# Side-chain preferences of an antibody Fv against NapD

## The site and the starting interface

This site posed a mixed chemical problem: small and nonpolar side chains lay among charged ones and exposed backbone groups, so a binder had to cover the former while offering polar partners to the latter. The target was the chaperone NapD from Alphaproteobacteria. All structures and outcomes were computed, so each change in binding is a prediction rather than a measurement.

Target sequence: MSISSLVMHVRPEAIDAVTVALGEFEGVELHAVTEDSRLVVTVDQPDNRKASDTLTRLQGLSGVLNASLIYNYFEPDTDAKEEGDDSL

Starting Fv: VH: EVQLQQSGPELEKPGASVKISCMASGYTSNNLDMNWVKQSNGKSLEWIGNIYLAEGIARYNQKFKDKATLTVDKSSSTAYMQLKSLTSEDSAVYYCAREDPDDRAPGGMAYWGQGTSVTVSS VL: DIVMTQSPATLSVTPGDRVSLSCRASQSVLSFLHWYQQKSHESPRLLIKYNKPVGIPSRFSGSGSGSDFTLSINSVEPEDVGVYYCQNTYYEPLTFGSGTKLEIK

Modelled complex:
């Protein structure tokens, strides 16, 4: 599982359209829209590859100026794993 | 009401650079993207990139990132596109195009300049 | 890159005909698609933004979502001659289709 927090800098005029587009991304949640045209977003994906793909797609949305990764947490999926040492 | 006036035609030799201007009048808002579009042979339209006028932040089609440089002079409401290392492949009509300031959808090109013809010959 | 495929390449019609122009995206663009008209020796002109006409005759309409879009002209007029382009406005690069040329026969 991979959980990332992003700050997306979006043109003020594009906030509504980007918000609609975010709704089509699986594992993506909008948490806040700031007064200075930033969107606080989380990306929750099964692995780092899918999270990286999602980040790339979010940065390419029309109206997005840039996106900054704030925090990333990754842990191998333990639901499907046999007993092992994955606590550290 | 918004009018985009582009600089005139360019005839250049291979290897040269050209800088095309696009001046906005009628309604002056900096909260918009200025887009640049290449049209080859009167047919193919290619998005080169855009620049957010308020902050001068440019985004590029990867195909053009080593060819085009987008800038803006906020005080004059003028956007610029520089094309470098010209080849015959760069011969085209280049448009600037801009969103409607009263519209809240990205990527819409409601206002277009008249086009600037660039001809690269040997 | 999202590839925009337009068909037919040329459409020859009689005034008064109802016509449909197709645009297909290689990936979903949701509803973020625009249509432009370019008449001979003119700049492109935005016709339809997200399936909504933009200050143009009501005979023009856009429909579709996802990857399949249609521009419809209920009753073609002679002044509608030109090339029609669709554009992906969902993801950069904001790619255009190759165009459909509308002619009067």
């Amino acid at each position: 599982m991979s959980i990332s927090s992003l700050v997306m800098h979006v043109r003020p005029e594009a906030i509504d359209a980007v918000t609609v587009a975010l709704g089509e991304f699986e594992g993506v949640e909008l948490h806040a829209v700031t007064e200075d045209s930033r969107l606080v977003v989380t990306v929750d994906q099964p692995d780092n590859r899918k999270a990286s793909d999602t980040l790339t797609r979010l940065q390419g949305l029309s109206g997005v100026l840039n996106a900054s990764l704030i925090y990333n947490y990754f842990e191998p999926d333990t639901d499907a794993k046999e007993e092992g040492d994955d606590s550290l | 009401e918004v009018q985009l006036q582009q600089s005139g035609p360019e005839l250049e030799k291979p290897g040269a650079s050209v800088k095309i201007s696009c001046m906005a009048s009628g309604y002056t808002s900096n909260n918009l993207d200025m887009n640049w579009v290449k049209q080859s042979n009167g047919k193919s339209l290619e998005w080169i990139g855009n620049i957010y006028l308020a902050e001068g932040i440019a985004r590029y089609n990867q195909k053009f990132k080593d060819k085009a440089t987008l800038t803006v002079d906020k005080s004059s409401s003028t956007a610029y596109m520089q094309l470098k290392s010209l080849t015959s492949e760069d011969s085209a009509v280049y448009y600037c195009a801009r969103e409607d300031p009263d519209d809240r959808a990205p990527g819409g090109m409601a206002y277009w300049g008249q086009g600037t013809s660039v001809t690269v010959s040997s | 890159d999202i590839v925009m495929t337009q068909s037919p390449a040329t459409l020859s019609v009689t005034p008064g005909d109802r016509v449909s122009l197709s645009c297909r995206a290689s990936q979903s663009v949701l509803s973020f698609l625009h249509w432009y008209q370019q008449k001979s020796h003119e700049s492109p002109r935005l016709l339809i933004k997200y399936n909504k006409p933009v200050g143009i005759p009501s005979r023009f309409s856009g429909s579709g979502s996802g990857s399949d879009f249609t521009l419809s002209i209920n009753s073609v007029e002679p002044e509608d001659v030109g090339v029609y382009y669709c554009q992906n406005t969902y993801y950069e690069p904001l790619t255009f289709g190759s165009g459909t040329k509308l002619e009067i026969k």

The prefixes H: and L: mark the binder's heavy and light chains, each numbered sequentially rather than by an antibody scheme. Unprefixed residues belong to NapD.

At the start, H:Asp33 and H:Glu99 formed salt bridges with Arg11, and H:Arg59 hydrogen-bonded to the backbone of Gln59, Val64 and Leu65. The light chain covered the helical surface from Ala17 to Glu24 and the stretch from Arg57 to Ser62.

## CDR-H3 and the light-chain loops

The first variant had asparagine in place of both H:Pro106 and L:Leu30, and leucine in place of L:Glu92. Predicted binding was essentially unchanged. H:Asn106 gave up proline's contact with Ala14 but hydrogen-bonded to Arg11 and Ser62, L:Asn30 bonded to Glu24, and L:Leu92 touched Ser62. The new hydrogen bonds may only have repaid the cost of stripping water from these groups. The starting design remained the current lead.

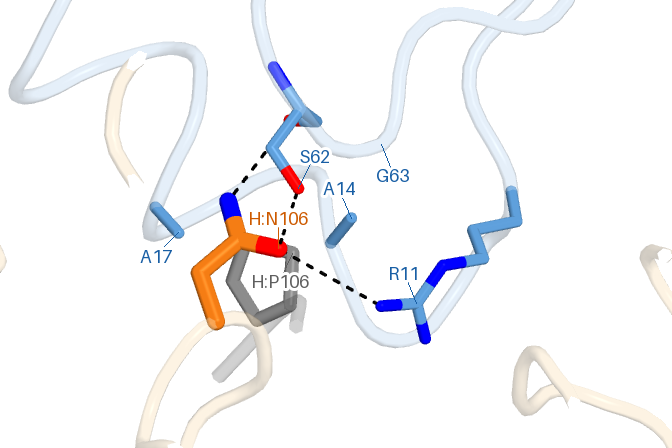
Asparagine in place of H:Pro106 near Arg11, Ala14, Ala17 and Ser62, with the old side chain gray, the new one orange and target residues blue. Dashes in these pictures mark polar contacts in a single prediction; a bond that most other predictions lack is treated as absent in the text.

With methionine in place of L:Tyr91, computed binding went up sharply. Both side chains lay against Arg57, Gly60 and Leu61, so the contacts did not explain the gain. A slender, flexible chain may have fitted this spot better than a rigid ring. This variant became the current lead.

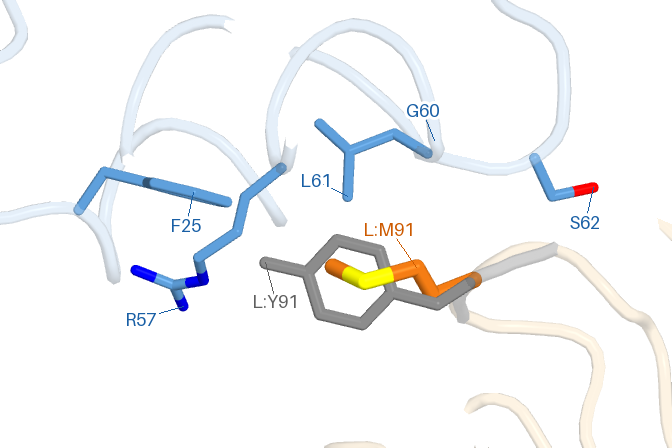
Methionine in place of L:Tyr91, with Arg57, Gly60 and Leu61.

Phenylalanine in place of both H:Gly107 and L:Tyr90, with isoleucine in place of L:Glu92, ranked better. Where glycine had made no lasting contact, H:Phe107 covered Ala14, Ala17, Ser62 and Gly63, small residues that leave room for a ring. L:Phe90 kept tyrosine's contacts with Ala21, Leu61 and the Ser62 backbone and reached Glu24 and Phe25 as well. L:Ile92 retained the backbone hydrogen bond to Gly60 and also rested against that residue. Greater nonpolar burial probably helped, though no one substitution could be credited. All three were carried forward.

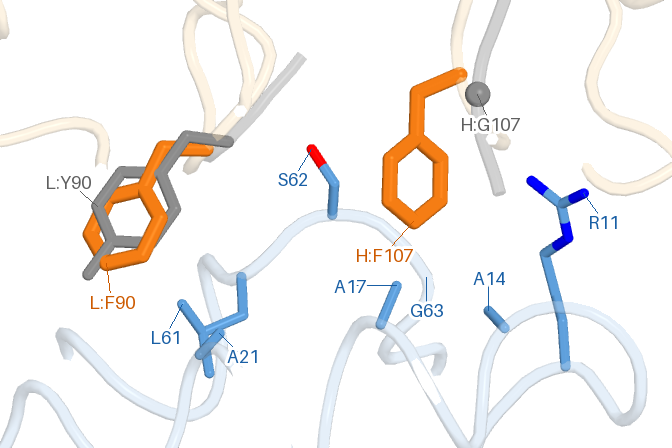
Phenylalanine in place of L:Tyr90 and H:Gly107, with Ala14, Ala17, Ala21, Leu61 and Ser62.

## The heavy-chain contacts at Glu13 and Gln59–Leu65

Predicted binding improved with arginine in place of H:Asn31 and valine in place of H:Ile57. Asparagine had simply rested against Glu13, whereas the longer, positive arginine formed a salt bridge with it, and H:Tyr52 gained a hydrogen bond to the same glutamate. Valine preserved isoleucine's contact with Leu65. Charge pairing was the likelier cause, although it was not tested alone. Both substitutions entered the current lead.

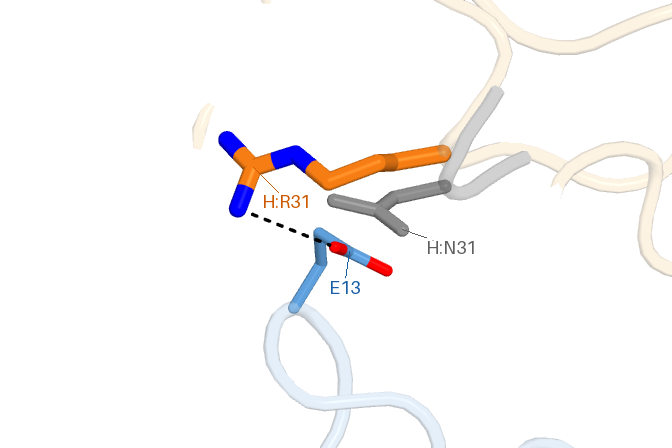
Arginine in place of H:Asn31, with Glu13.

The next variant carried glycine in place of H:Arg59, serine in place of H:Pro106 and tryptophan in place of L:Leu30. It ranked far worse and was set aside. Glycine could not reproduce arginine's hydrogen bonds to the Gln59 and Val64 backbone, and serine lost proline's contact with Ala14. Despite its size, tryptophan touched only Glu24, where leucine had also reached Val20.

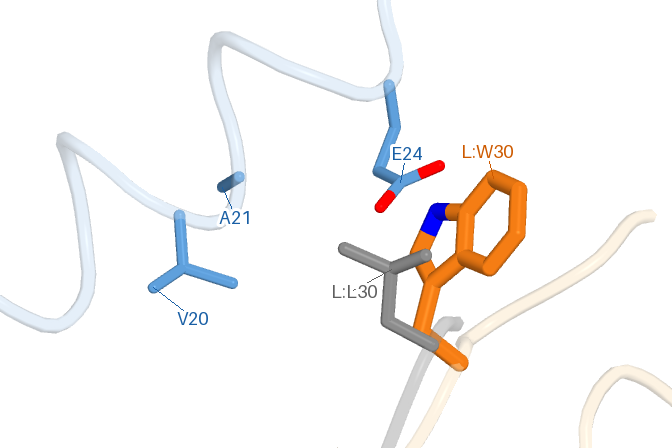
Tryptophan in place of L:Leu30, with Val20, Ala21 and Glu24.

## The helical face and neighboring Arg11

Lysine in place of H:Pro106, threonine in place of H:Phe107 and valine in place of L:Phe90 greatly reduced predicted binding. The complex could not be modelled reliably, so the new contacts were unknown. Removing both rings plausibly left too little to cover the surface from Ala14 to Phe25. The current lead was kept.

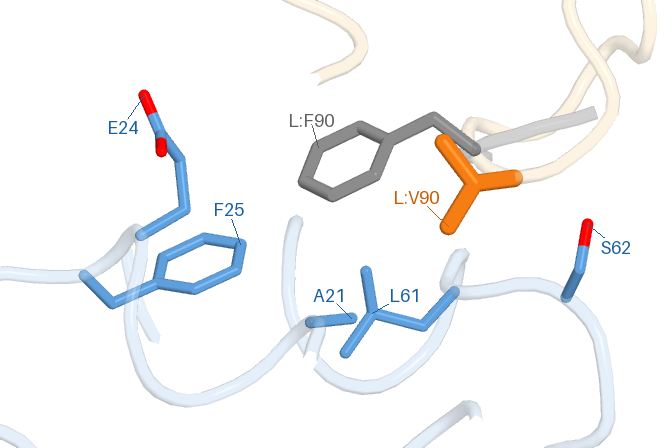
Valine in place of L:Phe90, laid onto the lead's pose beside Ala21, Phe25 and Leu61.

Computed binding also fell steeply with asparagine in place of H:Glu99 and threonine in place of L:Ser28. The shorter, neutral asparagine only grazed Arg11, which glutamate had held in a salt bridge. Threonine touched Glu24 without serine's hydrogen bond. The polar links to Glu13 and Arg57 disappeared too, suggesting that these conservative-looking substitutions disturbed the wider interface. Neither was retained.

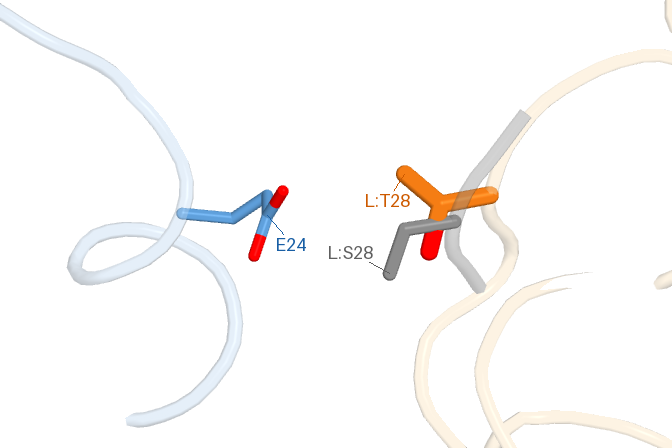
Threonine in place of L:Ser28, with Glu24.

A variant with tyrosine in place of H:Glu55, glutamine in place of H:Phe107 and arginine in place of L:Leu94 ranked well below the current lead. Tyrosine traded a hydrogen bond to His9 for contact with His9 and Leu65, and glutamine left the ring's patch around Ala14 and Ala17 without steady contact. Leucine had only brushed Ser62. Arginine hydrogen-bonded to it but brought positive charge close to Arg11, a probable repulsion.

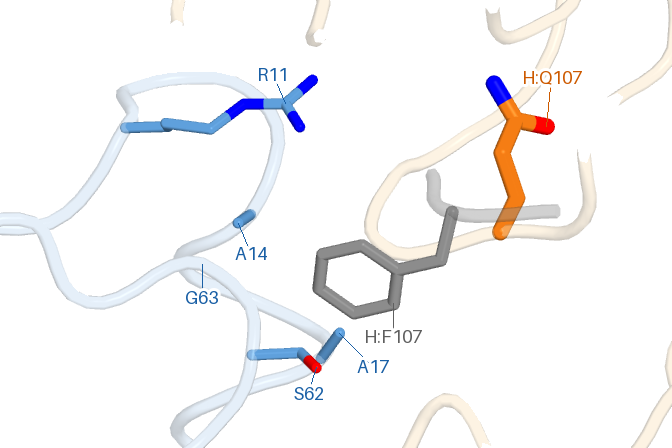
Glutamine in place of H:Phe107, with Ala14, Ala17, Ser62 and Gly63.

Glutamate in place of both H:Asp33 and H:Gly56 left predicted binding about the same. The longer acid at H:33 kept the contact and salt bridge with Arg11, while neither residue at H:56 engaged the target consistently. The current lead stood.

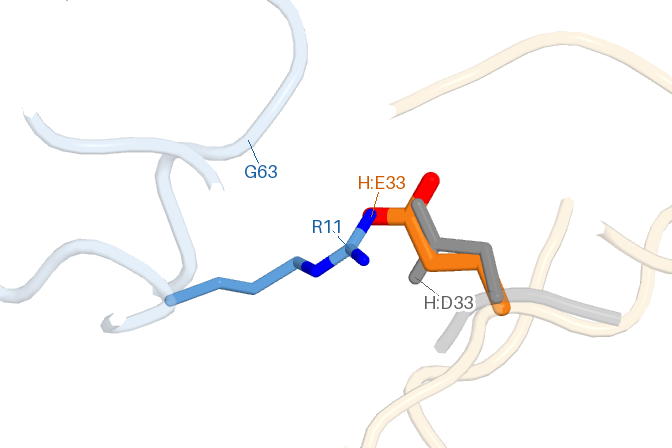
Glutamate in place of H:Asp33, with Arg11 and Gly63.

## The surface around Leu61

With tryptophan in place of both H:Val57 and L:Met91, and glutamate in place of H:Phe107, the design ranked far worse and was dropped. No dependable binding arrangement emerged. The large rings may have crowded Leu65 and the Arg57–Leu61 surface, where valine and methionine had sat, and a carboxylate was probably a poor match for the alanines beneath H:107.

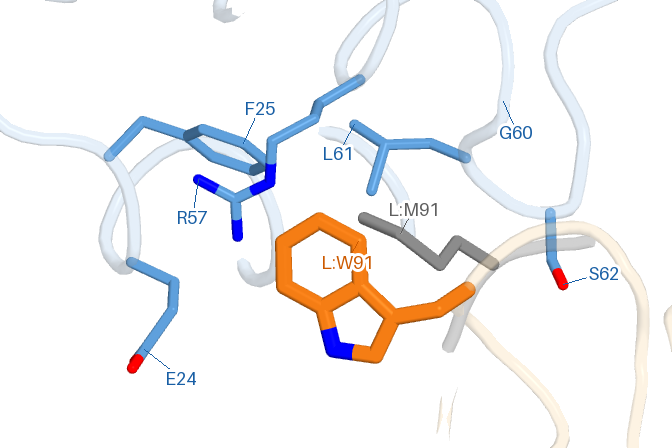
Tryptophan in place of L:Met91, laid onto the lead's pose beside Arg57, Gly60 and Leu61.

Tyrosine in place of H:Pro106, serine in place of L:Phe90 and histidine in place of L:Met91 lowered computed binding by a wide margin. Tyrosine lost proline's hold on Ala14. Serine kept the backbone bond to Ser62 but none of the ring's contacts with Ala21, Glu24, Phe25 and Leu61. Histidine still touched Arg57 and Leu61 and added Gly60, though it may, like the original tyrosine, have fitted less well than methionine. None was adopted.

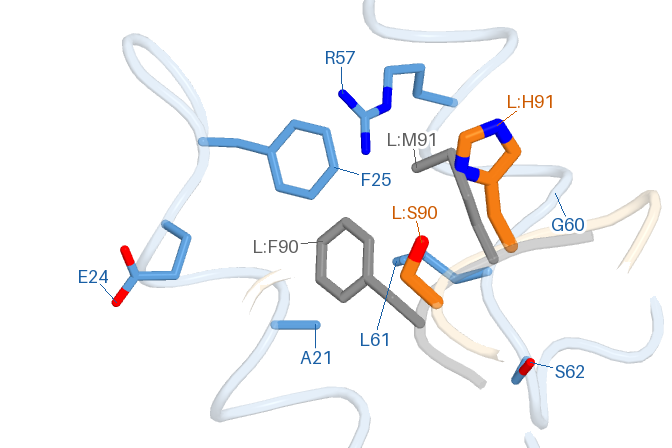
Serine in place of L:Phe90 and histidine in place of L:Met91, with Ala21, Phe25, Arg57 and Leu61.

Predicted binding was much reduced by glutamine in place of H:Arg59 and threonine in place of H:Phe107, and the variant was discarded. Its position on NapD was uncertain. Glutamine can donate hydrogen bonds but may have been too short to span the Gln59 and Val64 backbone, while threonine offered far less surface than the ring.

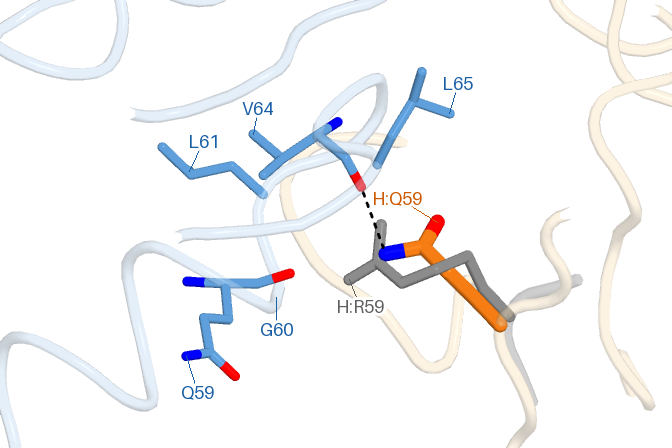
Glutamine in place of H:Arg59, with Gln59, Val64 and Leu65.

The variant with proline in place of L:Leu30 and serine in place of L:Phe90 ranked worse than the current lead. Proline kept contact with Glu24 but not Val20, and serine again retained only the backbone bond to Ser62. Nearby, L:Gln27 and L:Ser28 lost their hydrogen bonds to Arg57 and Glu24. The decline was milder than in the earlier L:Ser90 variant, suggesting that the substitutions at H:106 or L:91 had added to that loss.

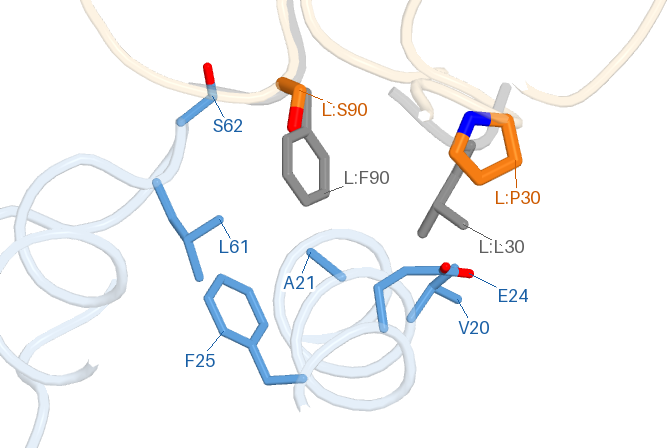
Serine in place of L:Phe90 and proline in place of L:Leu30, with Val20, Ala21, Glu24 and Phe25.

## The heavy chain around His9 and Arg11

Leucine in place of H:Asp33, serine in place of H:Arg59 and tyrosine in place of H:Phe107 sent computed binding far down, and the current lead was retained. The modelled complex was too uncertain to interpret. Leucine could not pair with the charge of Arg11, and serine presumably fell short of the backbone that arginine had reached. The effect of the added hydroxyl at H:107 could not be separated from these losses.

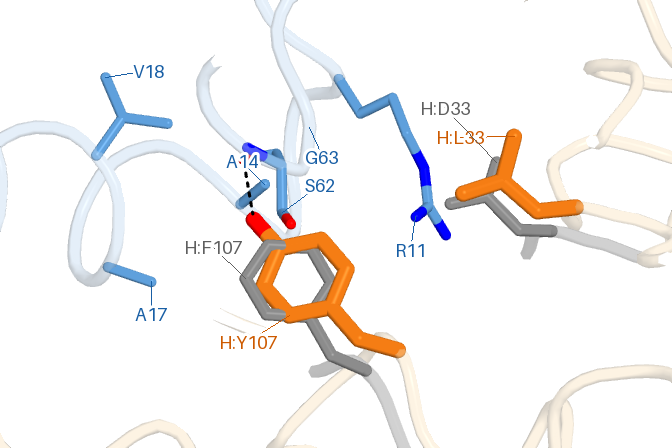
Tyrosine in place of H:Phe107 and leucine in place of H:Asp33, with Arg11, Ala14 and Ala17.

A variant with tyrosine in place of both H:Glu55 and L:Ser28, and threonine in place of H:Arg59, ranked much worse and was not kept. H:Tyr55 again lay against His9 and Leu65 without glutamate's hydrogen bond. H:Thr59 and L:Tyr28 made no stable contact, forfeiting the bonds to the target backbone and to Glu24. Meanwhile Glu13 lost its salt bridge with H:Arg31 and came close to the like-charged H:Glu99.

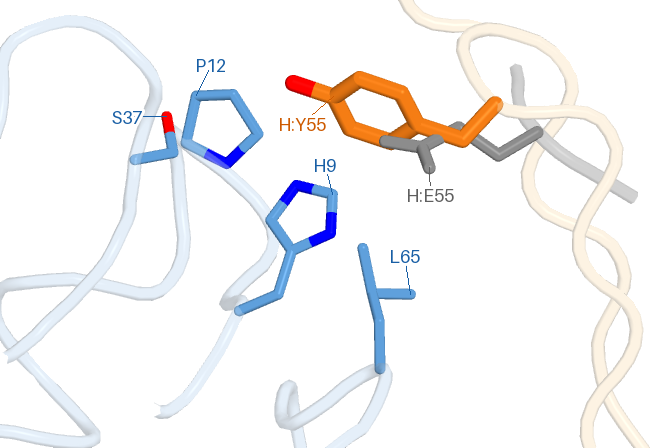
Tyrosine in place of H:Glu55, with His9 and Leu65.

Glutamate in place of H:Asp33, on its own, made no appreciable difference to predicted binding. The contact and salt bridge with Arg11 persisted, suggesting that this position tolerated either length of acid. Aspartate was retained.

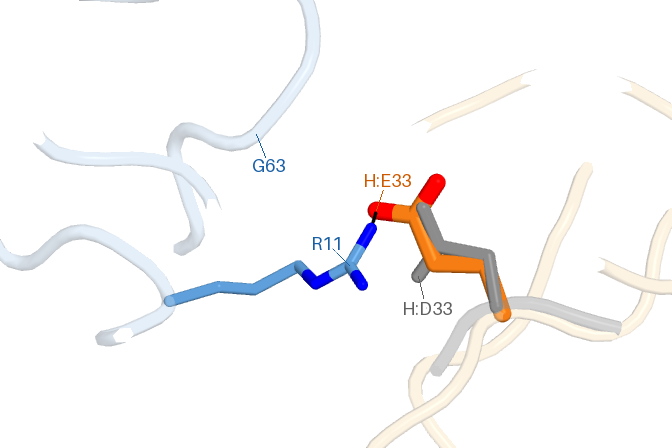
Glutamate in place of H:Asp33 as the sole substitution, with Arg11 and Gly63.

## The resulting interface

The best design was the fourth variant, which combined H:Arg31, H:Val57, H:Phe107, L:Phe90, L:Met91 and L:Ile92. It ranked far better than the start, and its interface was predicted with confidence.

Final Fv: VH: EVQLQQSGPELEKPGASVKISCMASGYTSNRLDMNWVKQSNGKSLEWIGNIYLAEGVARYNQKFKDKATLTVDKSSSTAYMQLKSLTSEDSAVYYCAREDPDDRAPFGMAYWGQGTSVTVSS VL: DIVMTQSPATLSVTPGDRVSLSCRASQSVLSFLHWYQQKSHESPRLLIKYNKPVGIPSRFSGSGSGSDFTLSINSVEPEDVGVYYCQNTFMIPLTFGSGTKLEIK

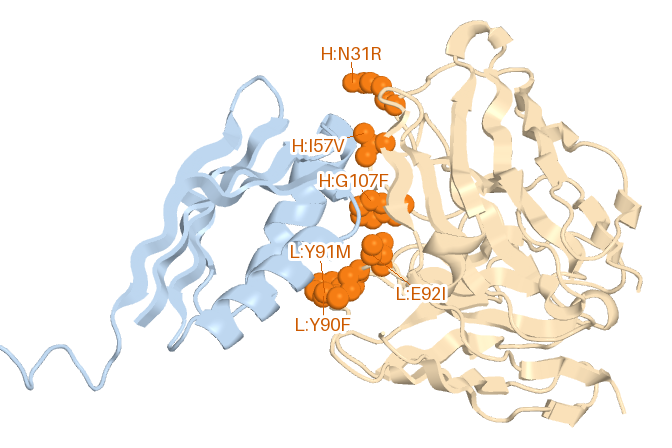
The whole final complex, with NapD pale blue, the Fv pale orange and side chains that differ from the start as orange spheres.

The predictions favored a nonpolar center: phenylalanine at H:107 over Ala14 and Ala17, phenylalanine at L:90 against Ala21, Phe25 and Leu61, and methionine at L:91 beside Arg57 and Leu61. Only the methionine's benefit was isolated. Around this center they favored matched polar partners: aspartate or glutamate at H:33 and glutamate at H:99 for Arg11, arginine at H:31 for Glu13, and arginine at H:59 for the Gln59 and Val64 backbone. The best design also kept hydrogen bonds from H:Glu55 to His9, L:Ser28 to Glu24, and the CDR-L3 backbone to Gly60 and Ser62.

On the evidence of combined substitutions, the predictions argued against small or polar replacements for either phenylalanine, shorter side chains at H:59, loss of an acid or addition of positive charge near Arg11, and a ring at L:91.